The binder covered a surface of loops and short stretches of helix, along with part of a strand, on a glutaredoxin domain-containing protein from Bacillaceae. It was an antibody Fv, with chains VH and VL. All structures were computed, and each binding change reflected how a prediction rated the variant's interface, with nothing measured.

Target: MSTSIIVYTQQSCSHCHRQMEWMNKKHIPFEERDISNEDCRNEFLDLEGKGTPLTLLKSKNTNEIITGFNEKMLAKRLLLD

Starting design: VH: EVQLQQSGPDLVKPGASVKISCKTSGYTFTEFVLHWVKQSHGKSLEWIGGIYPKKGAASYNQKFKDKATMTVDKSSSTGYMELRSLTSEDSAVYYCTRDDTERKGYDAFAYWGQGTLVTVSS VL: DIQMTQTTSSLSASLGDRVTITCSASQGNKLFLNWYQQKPDGTVKLLIYYDSDLASGVPSRFSGSGSGTDYSLTISNLEPEDIATYYCQQTFSVPFTFGGGTKLEIK

Here is the predicted structure of the unmutated complex.
């Protein structure tokens, strides 16, 4: 995979559920990292996360962070290929 | 208009259980986490937990894990919270509340029920 | 768990005053913070979310700001209907936590 997608979430986050459901409907594979887990929380803090959902797009040359369920930006970045 | 209508006040004895209802309208019930908040006698607010009605998935504040049980009835768009083994420390106002729809990606409790007073006395 | 501290539990001010209510988080760096108003009748209303965004229908005299772990709510022109208790809240991670509240009274 040339791009990997990680979504940092928590179960009591409505927009986390909405983003994951949207990504599943669009057949976009991703790894969920629930920040109730200590290691996932530490990763989230190291990314300077301010709230969930937080989407990390890892490509060969770049990492990009999208804060919140920004459907328009996610569609631009993920649905072209 | 989003509305959260809670059941009326309850006077209960120690050791009993109580079940509080939160009837919702004005939005798609299954699409948002429904939260419950406790306020002891004019004091601070404590988050009890949240339940995602579509899947019945609940997350609890560890403090309330053995005290509270949240459930939903999708057909009536109603959430419930049961408090068990009541003591005087459970006397409080309990609120149901729901996330904001105006800004995607941010959790804020924009819609609140009117509160339900639970009084535990012998 | 992230603890939210409002060290001022009660505050008195005059009509027309500029009032600032503070809140600090035990960890994190400029978290998305929410502010709520609870009227004496128990009615709870979202004022500010995402640090500084006004909730629908909230007057522009309310504003929020933050730096590091320190946050504030400001009322620029205190009005009689502003008699209430004000709470900060973090929704960065569960358990979601509130500050202890600041009761605002008008002299």
């Amino acid at each position: 995979m040339s791009t990997s997608i990680i979504v940092y979430t928590q179960q009591s986050c409505s927009h986390c559920h909405r983003q994951m459901e949207w990504m599943n409907k669009k057949h976009i594979p991703f790894e969920e990292r629930d920040i109730s887990n200590e290691d996932c929380r530490n990763e989230f803090l190291d990314l300077e996360g301010k709230g969930t959902p937080l989407t990390l797009l890892k490509s060969k040359n770049t990492n990009e962070i999208i804060t919140g369920f920004n459907e328009k930006m996610l569609a631009k970045r993920l649905l072209l290929d | 208009e989003v509305q959260l209508q809670q059941s009326g006040p309850d006077l209960v004895k120690p050791g009993a259980s109580v079940k509080i209802s939160c009837k919702t309208s004005g939005y798609t019930f299954t699409e948002f986490v429904l939260h419950w908040v406790k306020q002891s006698h004019g004091k601070s607010l404590e988050w009890i937990g949240g339940i995602y009605p579509k899947k019945g998935a609940a997350s609890y504040n560890q403090k309330f894990k053995d005290k509270a049980t949240m459930t939903v009835d999708k057909s009536s768009s109603t959430g419930y919270m049961e408090l068990r083994s009541l003591t005087s420390e459970d006397s409080a106002v309990y609120y149901c509340t729901r996330d904001d729809t105006e800004r995607k990606g941010y959790d804020a409790f924009a819609y609140w029920g009117q509160g339900t007073l639970v009084t535990v006395s012998s | 768990d992230i603890q939210m501290t409002q060290t001022t539990s009660s505050l008195s001010a005059s009509l027309g005053d500029r009032v600032t209510i503070t809140c600090s988080a035990s960890q994190g760096n400029k978290l998305f913070l929410n502010w709520y108003q609870q009227k004496p009748d128990g009615t709870v209303k979202l004022l500010i979310y995402y640090d500084s965004d006004l909730a629908s229908g909230v007057p522009s005299r309310f504003s929020g700001s933050g730096s590091g772990t320190d946050y504030s709510l400001t009322i620029s022109n205190l009005e009689p209907e502003d008699i209430a208790t004000y709470y900060c809240q973090q929704t960065f991670s569960v358990p979601f936590t509130f500050g202890g509240g600041t009761k605002l009274e008008i002299k």

Numbering is sequential along each chain. Binder residues carry VH or VL, and unprefixed residues belong to the target. Initially, VH lay against Ser12 through His15 and the helix running to Glu21, while VL reached Gln10, Arg41 and the stretch from Phe44 to Lys50.

## Variant 1: VH R103H

The predicted call for VH R103H was that binding went down. The CDR-H3 arginine had no stable partner, and histidine only grazed His15, so the contacts did not explain the loss. The starting design remained the incumbent.

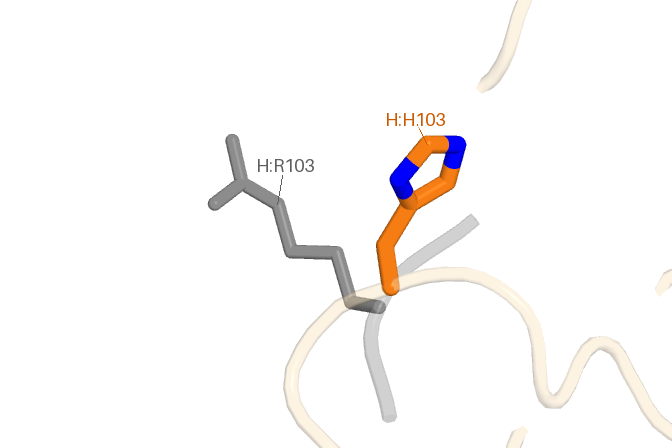
VH R103H, old side chain gray and new orange, with no target residue (blue in close-ups) near enough to draw. Throughout, dashed lines are the polar contacts of just the one model drawn; some don't hold up in repeat predictions, and the text doesn't count them.

## Variant 2: VL V94E

Modeling suggested that, upon VL V94E, the binder gained affinity. In CDR-L3, valine had offered only a backbone hydrogen bond to Gln10. Glutamate kept it, packed against Ser12, and hydrogen-bonded to the Ser12 side chain and the backbone of Gln11 and Ser12. A carboxylate probably suited this cluster of hydrogen-bond donors. The variant became the incumbent.

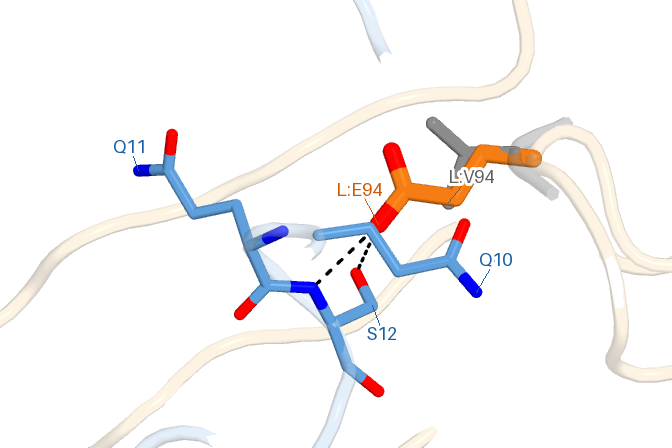
VL V94E beside target Gln10, Gln11 and Ser12.

## Variant 3: VL L31Y and F92Y

Together, VL L31Y and F92Y were predicted to be roughly neutral for binding. VL Tyr31 rested against Lys50, which leucine had only brushed, and VL Tyr92 added a hydrogen bond to the Gly49 backbone. Losses elsewhere, including VH Tyr106 packing against Gly51 and Thr52, may have offset these gains. Neither mutation was kept.

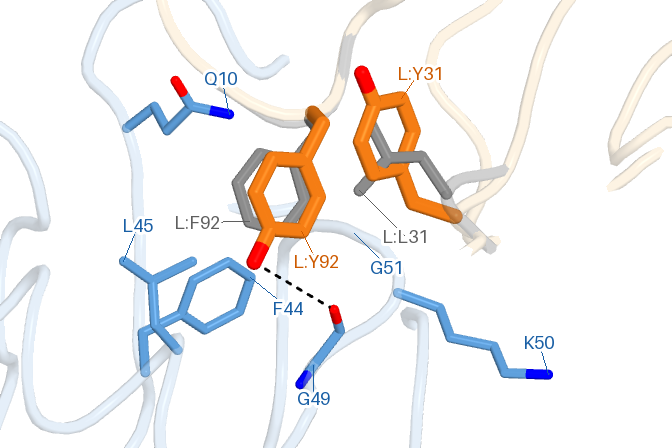
VL L31Y and F92Y with target Phe44, Leu45, Gly49 and Lys50.

## Variant 4: VH D99Y and G105V

The computed outcome of VH D99Y and G105V was a large loss of engagement. VH Asp99 had hydrogen-bonded to the side chain and backbone of Ser14, and VH Gly105 had paired with the Phe69 backbone. Added bulk might have disrupted either, but the variant could not be placed reliably, leaving the cause uncertain. The incumbent stood.

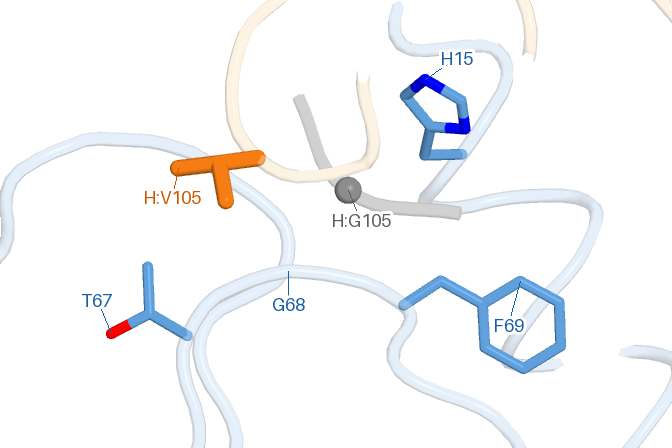
VH G105V with target His15, Thr67, Gly68 and Phe69.

## Variant 5: VH V33L

When VH V33L was introduced into the incumbent, predicted binding declined. Leucine preserved this CDR-H1 position's contacts with Ser12 and Ser14, but VH His35 and VH Trp47 lost their packing against Ser12. The longer side chain perhaps displaced that serine from its neighbors. Valine stayed.

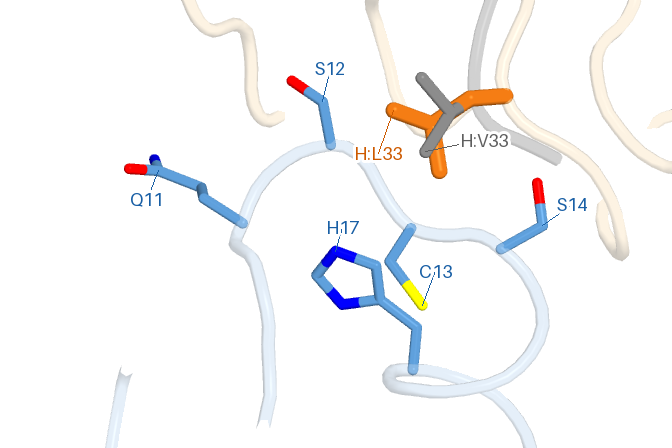
VH V33L near target Ser12, Cys13, Ser14 and His17.

## Variant 6: VH G105F and VL F96W

For VH G105F with VL F96W, the call was that modeled binding stayed about flat. VH Phe105 met Gly51 and Thr67, and its backbone bonded to Thr52 instead of Phe69. VL Trp96 retained the old packing and added a hydrogen bond to Gln10. VH Tyr106, however, lost contact with Gly51, Thr52 and Thr67, suggesting an even trade. The pair was dropped.

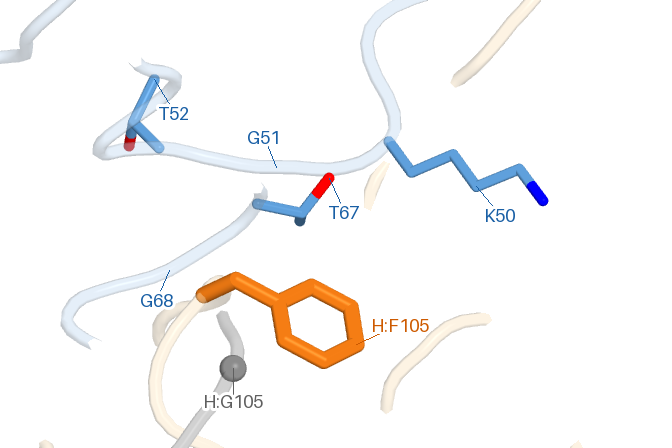
VH G105F with target Gly51, Thr52 and Thr67, the old binder superimposed on the new pose.

## Variant 7: VH G50N and R103G

Modeling suggested that, with VH G50N and R103G, the binder lost much of its affinity. VH Gly50 had sat just within reach of Ser12, while VH Arg103 lacked a persistent contact. Crowding near Ser12 or a floppier CDR-H3 was plausible, but no trustworthy pose emerged to distinguish them. Neither mutation survived.

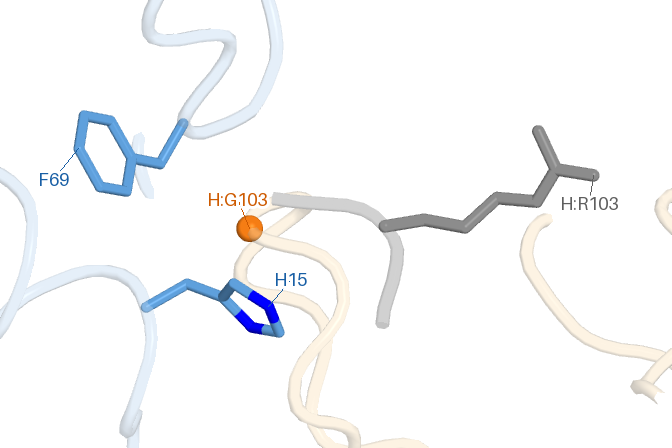
VH R103G with target His15 and Phe69, the variant superimposed on the earlier pose.

## Variant 8: VH T101H

VH T101H was essentially neutral for predicted binding. Threonine had packed against His15, whereas histidine merely skimmed it, implying that this packing contributed little. The incumbent was unchanged.

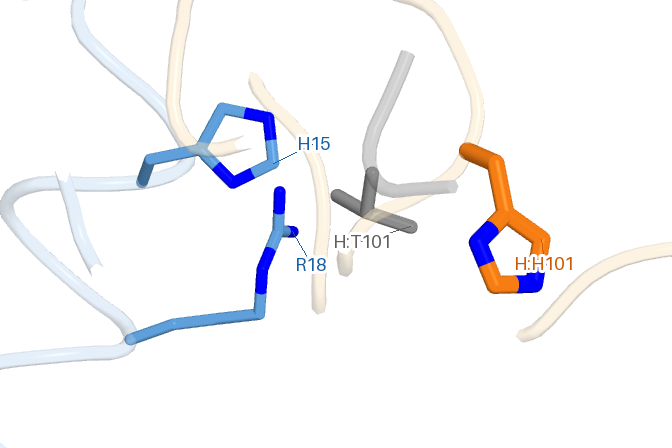
VH T101H beside target His15 and Arg18.

## Variant 9: VL F92L

The outcome of VL F92L for modeled engagement was an improvement. Leucine kept the backbone bond to Gln10 and the packing against Phe44 and Lys50, but gave up Leu45. Elsewhere, VL Phe32 gained Thr67 and VH Tyr106 lost Thr52. A smaller aliphatic group may have fitted better than either aromatic ring, though the contacts alone did not establish why. The mutation was carried forward.

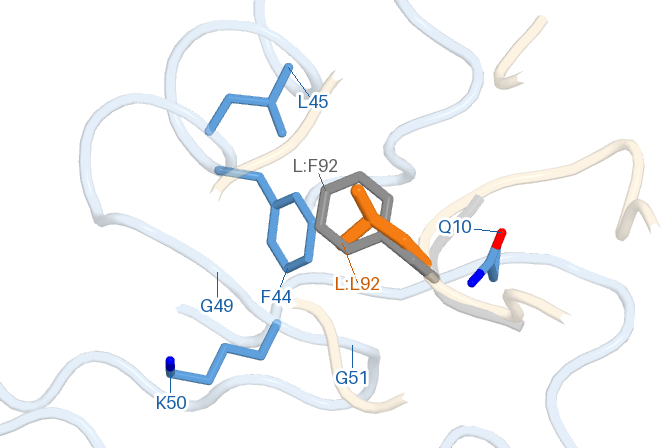
VL F92L with target Gln10, Phe44, Leu45 and Lys50.

## Variant 10: VH K54Y and D100H

When VH K54Y and D100H entered the incumbent, predicted binding fell sharply. In CDR-H2, tyrosine still lay against Glu21 but could not replace lysine's salt bridge. VH His100, like the aspartate, hardly reached His15, and the VH Gly105 bond to Phe69 disappeared. The lost charge pair was a likely contributor, although neither mutation was tested alone. Both were discarded.

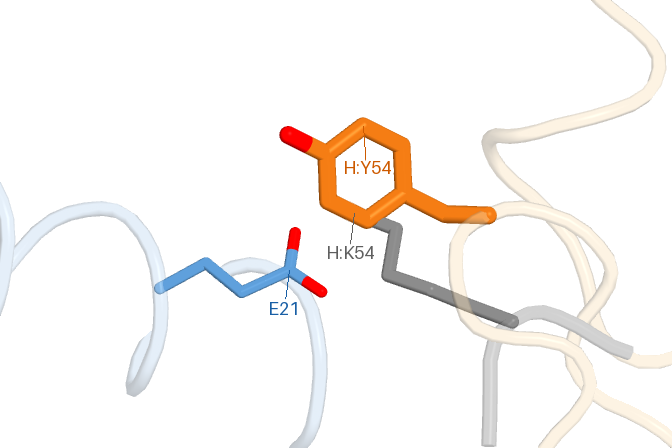
VH K54Y beside target Glu21.

## Variant 11: VH K104N

The computed call for VH K104N was that binding went far down. Lysine had no lasting contact, and asparagine only brushed Thr67. Yet VH Gly105 lost its bond to Phe69, and VH Asp107 let go of Cys13 and the Ser14 backbone. Lysine, which was retained, may have supported the arrangement of CDR-H3 indirectly.

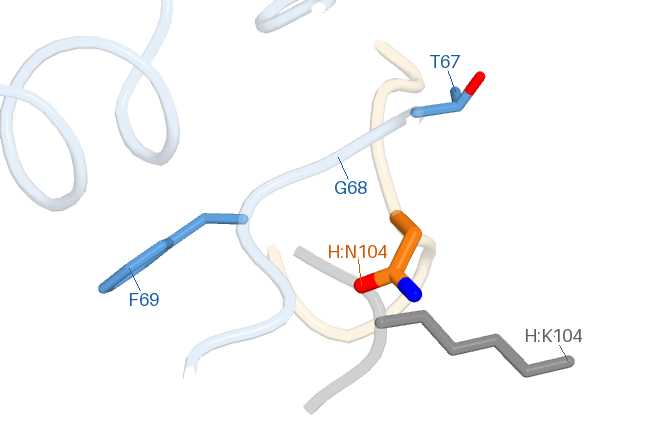
VH K104N near target Thr67, Gly68 and Phe69.

## Variant 12: VH D100N and VL S93L

Modeling indicated that, upon VH D100N and VL S93L, the binder gained affinity. Where aspartate had scarcely met His15, the neutral VH Asn100 hydrogen-bonded to it through both backbone and side chain. VL Leu93 exchanged serine's hydrogen bond to Arg41 for packing against Ile35 and Arg41, whose long side chain offers nonpolar surface. Either change could have helped, and both joined the incumbent.

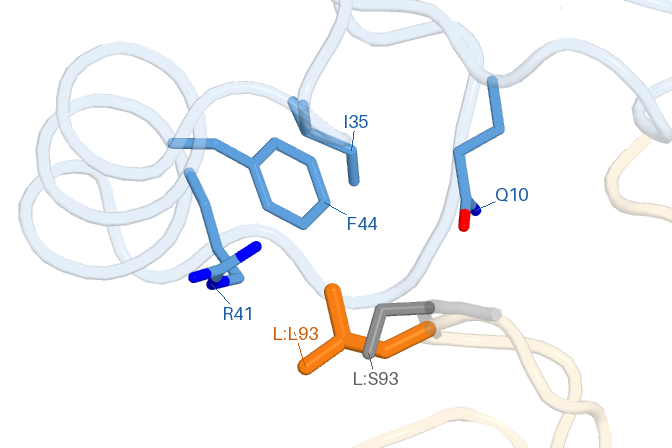
VL S93L with target Gln10, Ile35, Arg41 and Phe44.

## Variant 13: VH K104E and Y106F

VH K104E with Y106F was predicted to be unfavorable for binding. Glutamate reversed a charge at the fringe of the Gly68 and Phe69 loop, while phenylalanine kept tyrosine's contact with Thr67 but not Gly68. VL also lost hydrogen bonds to the Leu45 and Lys50 backbones, suggesting a wider shift. The pair was rejected.

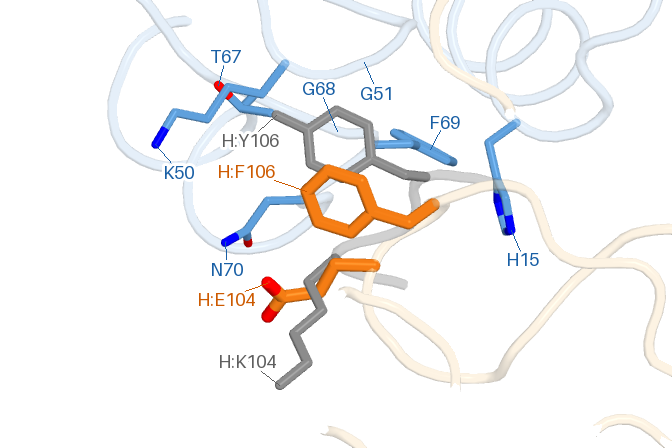
VH K104E and Y106F with target Thr67, Gly68, Phe69 and Asn70.

## Variant 14: VH Y106M

The modeled outcome of VH Y106M was a loss of engagement. Tyrosine had covered Thr67 and Gly68, whereas methionine only grazed His15 and Thr52. The side-chain bond from VH Asn100 to His15 also vanished. A flat ring probably suited this surface better than a flexible chain, and tyrosine stayed.

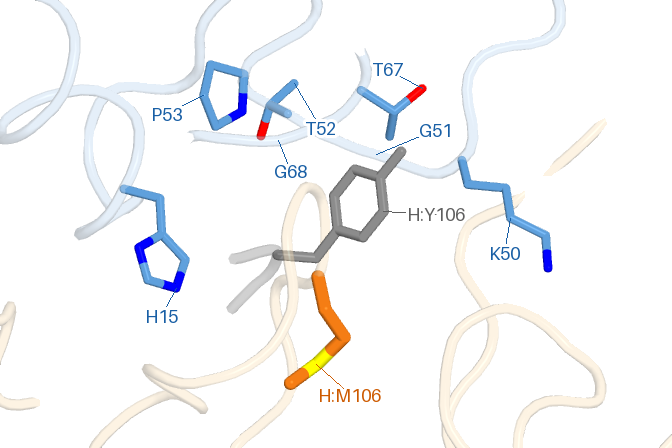
VH Y106M with target His15, Thr52, Thr67 and Gly68.

## Variant 15: VH K104E

When VH K104E alone was introduced into the incumbent, predicted binding declined steeply. Both side chains made only glancing contacts, but VH Phe32 came away from Arg18, and VH His35 and VH Trp47 from Ser12. Since asparagine had also fared badly, losing lysine seemed to matter more than acquiring a negative charge. Why the loss was milder alongside VH Y106F remained unexplained. The incumbent stood.

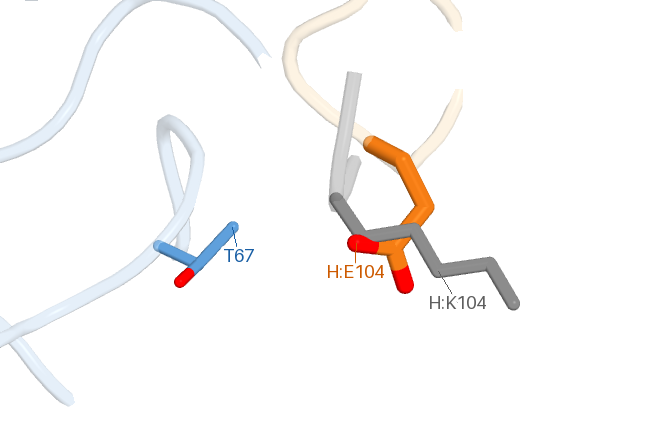
VH K104E with target Thr67, the old binder superimposed on the new pose.

## Variant 16: VH H35S and Y106T

For VH H35S and Y106T, the predicted call was that binding went down. VH Ser35 no longer reached Ser12, and VH Thr106 left Thr67 and Gly68 for faint contacts with Gln10, Gly51 and Thr52. Both smaller side chains surrendered packing, so either might have been responsible. Neither was adopted.

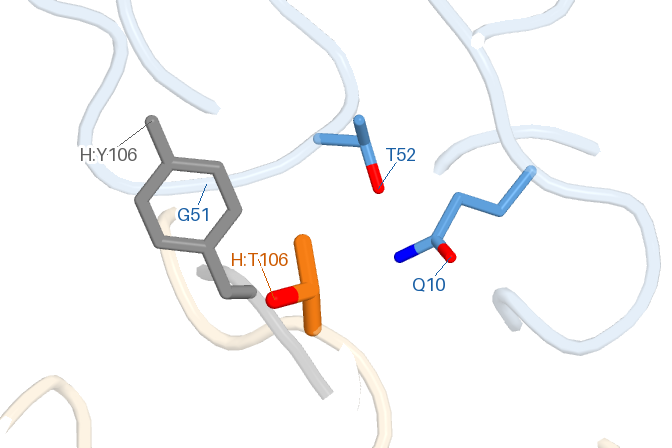
VH Y106T with target Gln10, Gly51 and Thr52, the old binder superimposed on the new pose.

## The resulting design

The best design was variant 12, carrying VH D100N and VL F92L, S93L and V94E. Its predicted binding was far better than that of the starting design, and its interface was modeled with confidence.

Final design: VH: EVQLQQSGPDLVKPGASVKISCKTSGYTFTEFVLHWVKQSHGKSLEWIGGIYPKKGAASYNQKFKDKATMTVDKSSSTGYMELRSLTSEDSAVYYCTRDNTERKGYDAFAYWGQGTLVTVSS VL: DIQMTQTTSSLSASLGDRVTITCSASQGNKLFLNWYQQKPDGTVKLLIYYDSDLASGVPSRFSGSGSGTDYSLTISNLEPEDIATYYCQQTLLEPFTFGGGTKLEIK

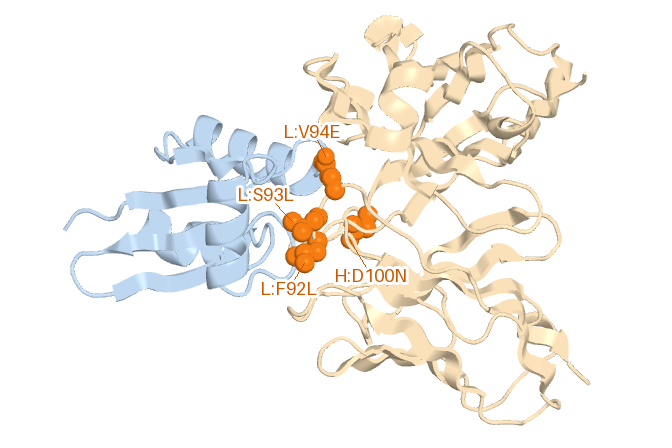
The final complex, target pale blue and binder pale orange, with side chains that differ from the start as orange spheres.

In CDR-L3, the predictions favored a carboxylate at VL 94 for the loop from Gln10 to Ser12, and leucine at VL 92 against Phe44 and Lys50. They also favored, as a pair, leucine at VL 93 against Ile35 and Arg41 and a neutral amide at VH 100 for His15.

Elsewhere in VH, they favored keeping tyrosine at 106 over Thr67 and Gly68, a compact valine at 33 beside Ser12, and lysine at 104 despite its sparse contacts. Evidence from paired mutations also supported keeping VH Lys54 opposite Glu21, VH Asp99 at Ser14 and VH His35 at Ser12. The changes to avoid, by these predictions, were extra VH bulk around Ser12 and Ser14, removal of either lysine, and loss of the ring at VH 106.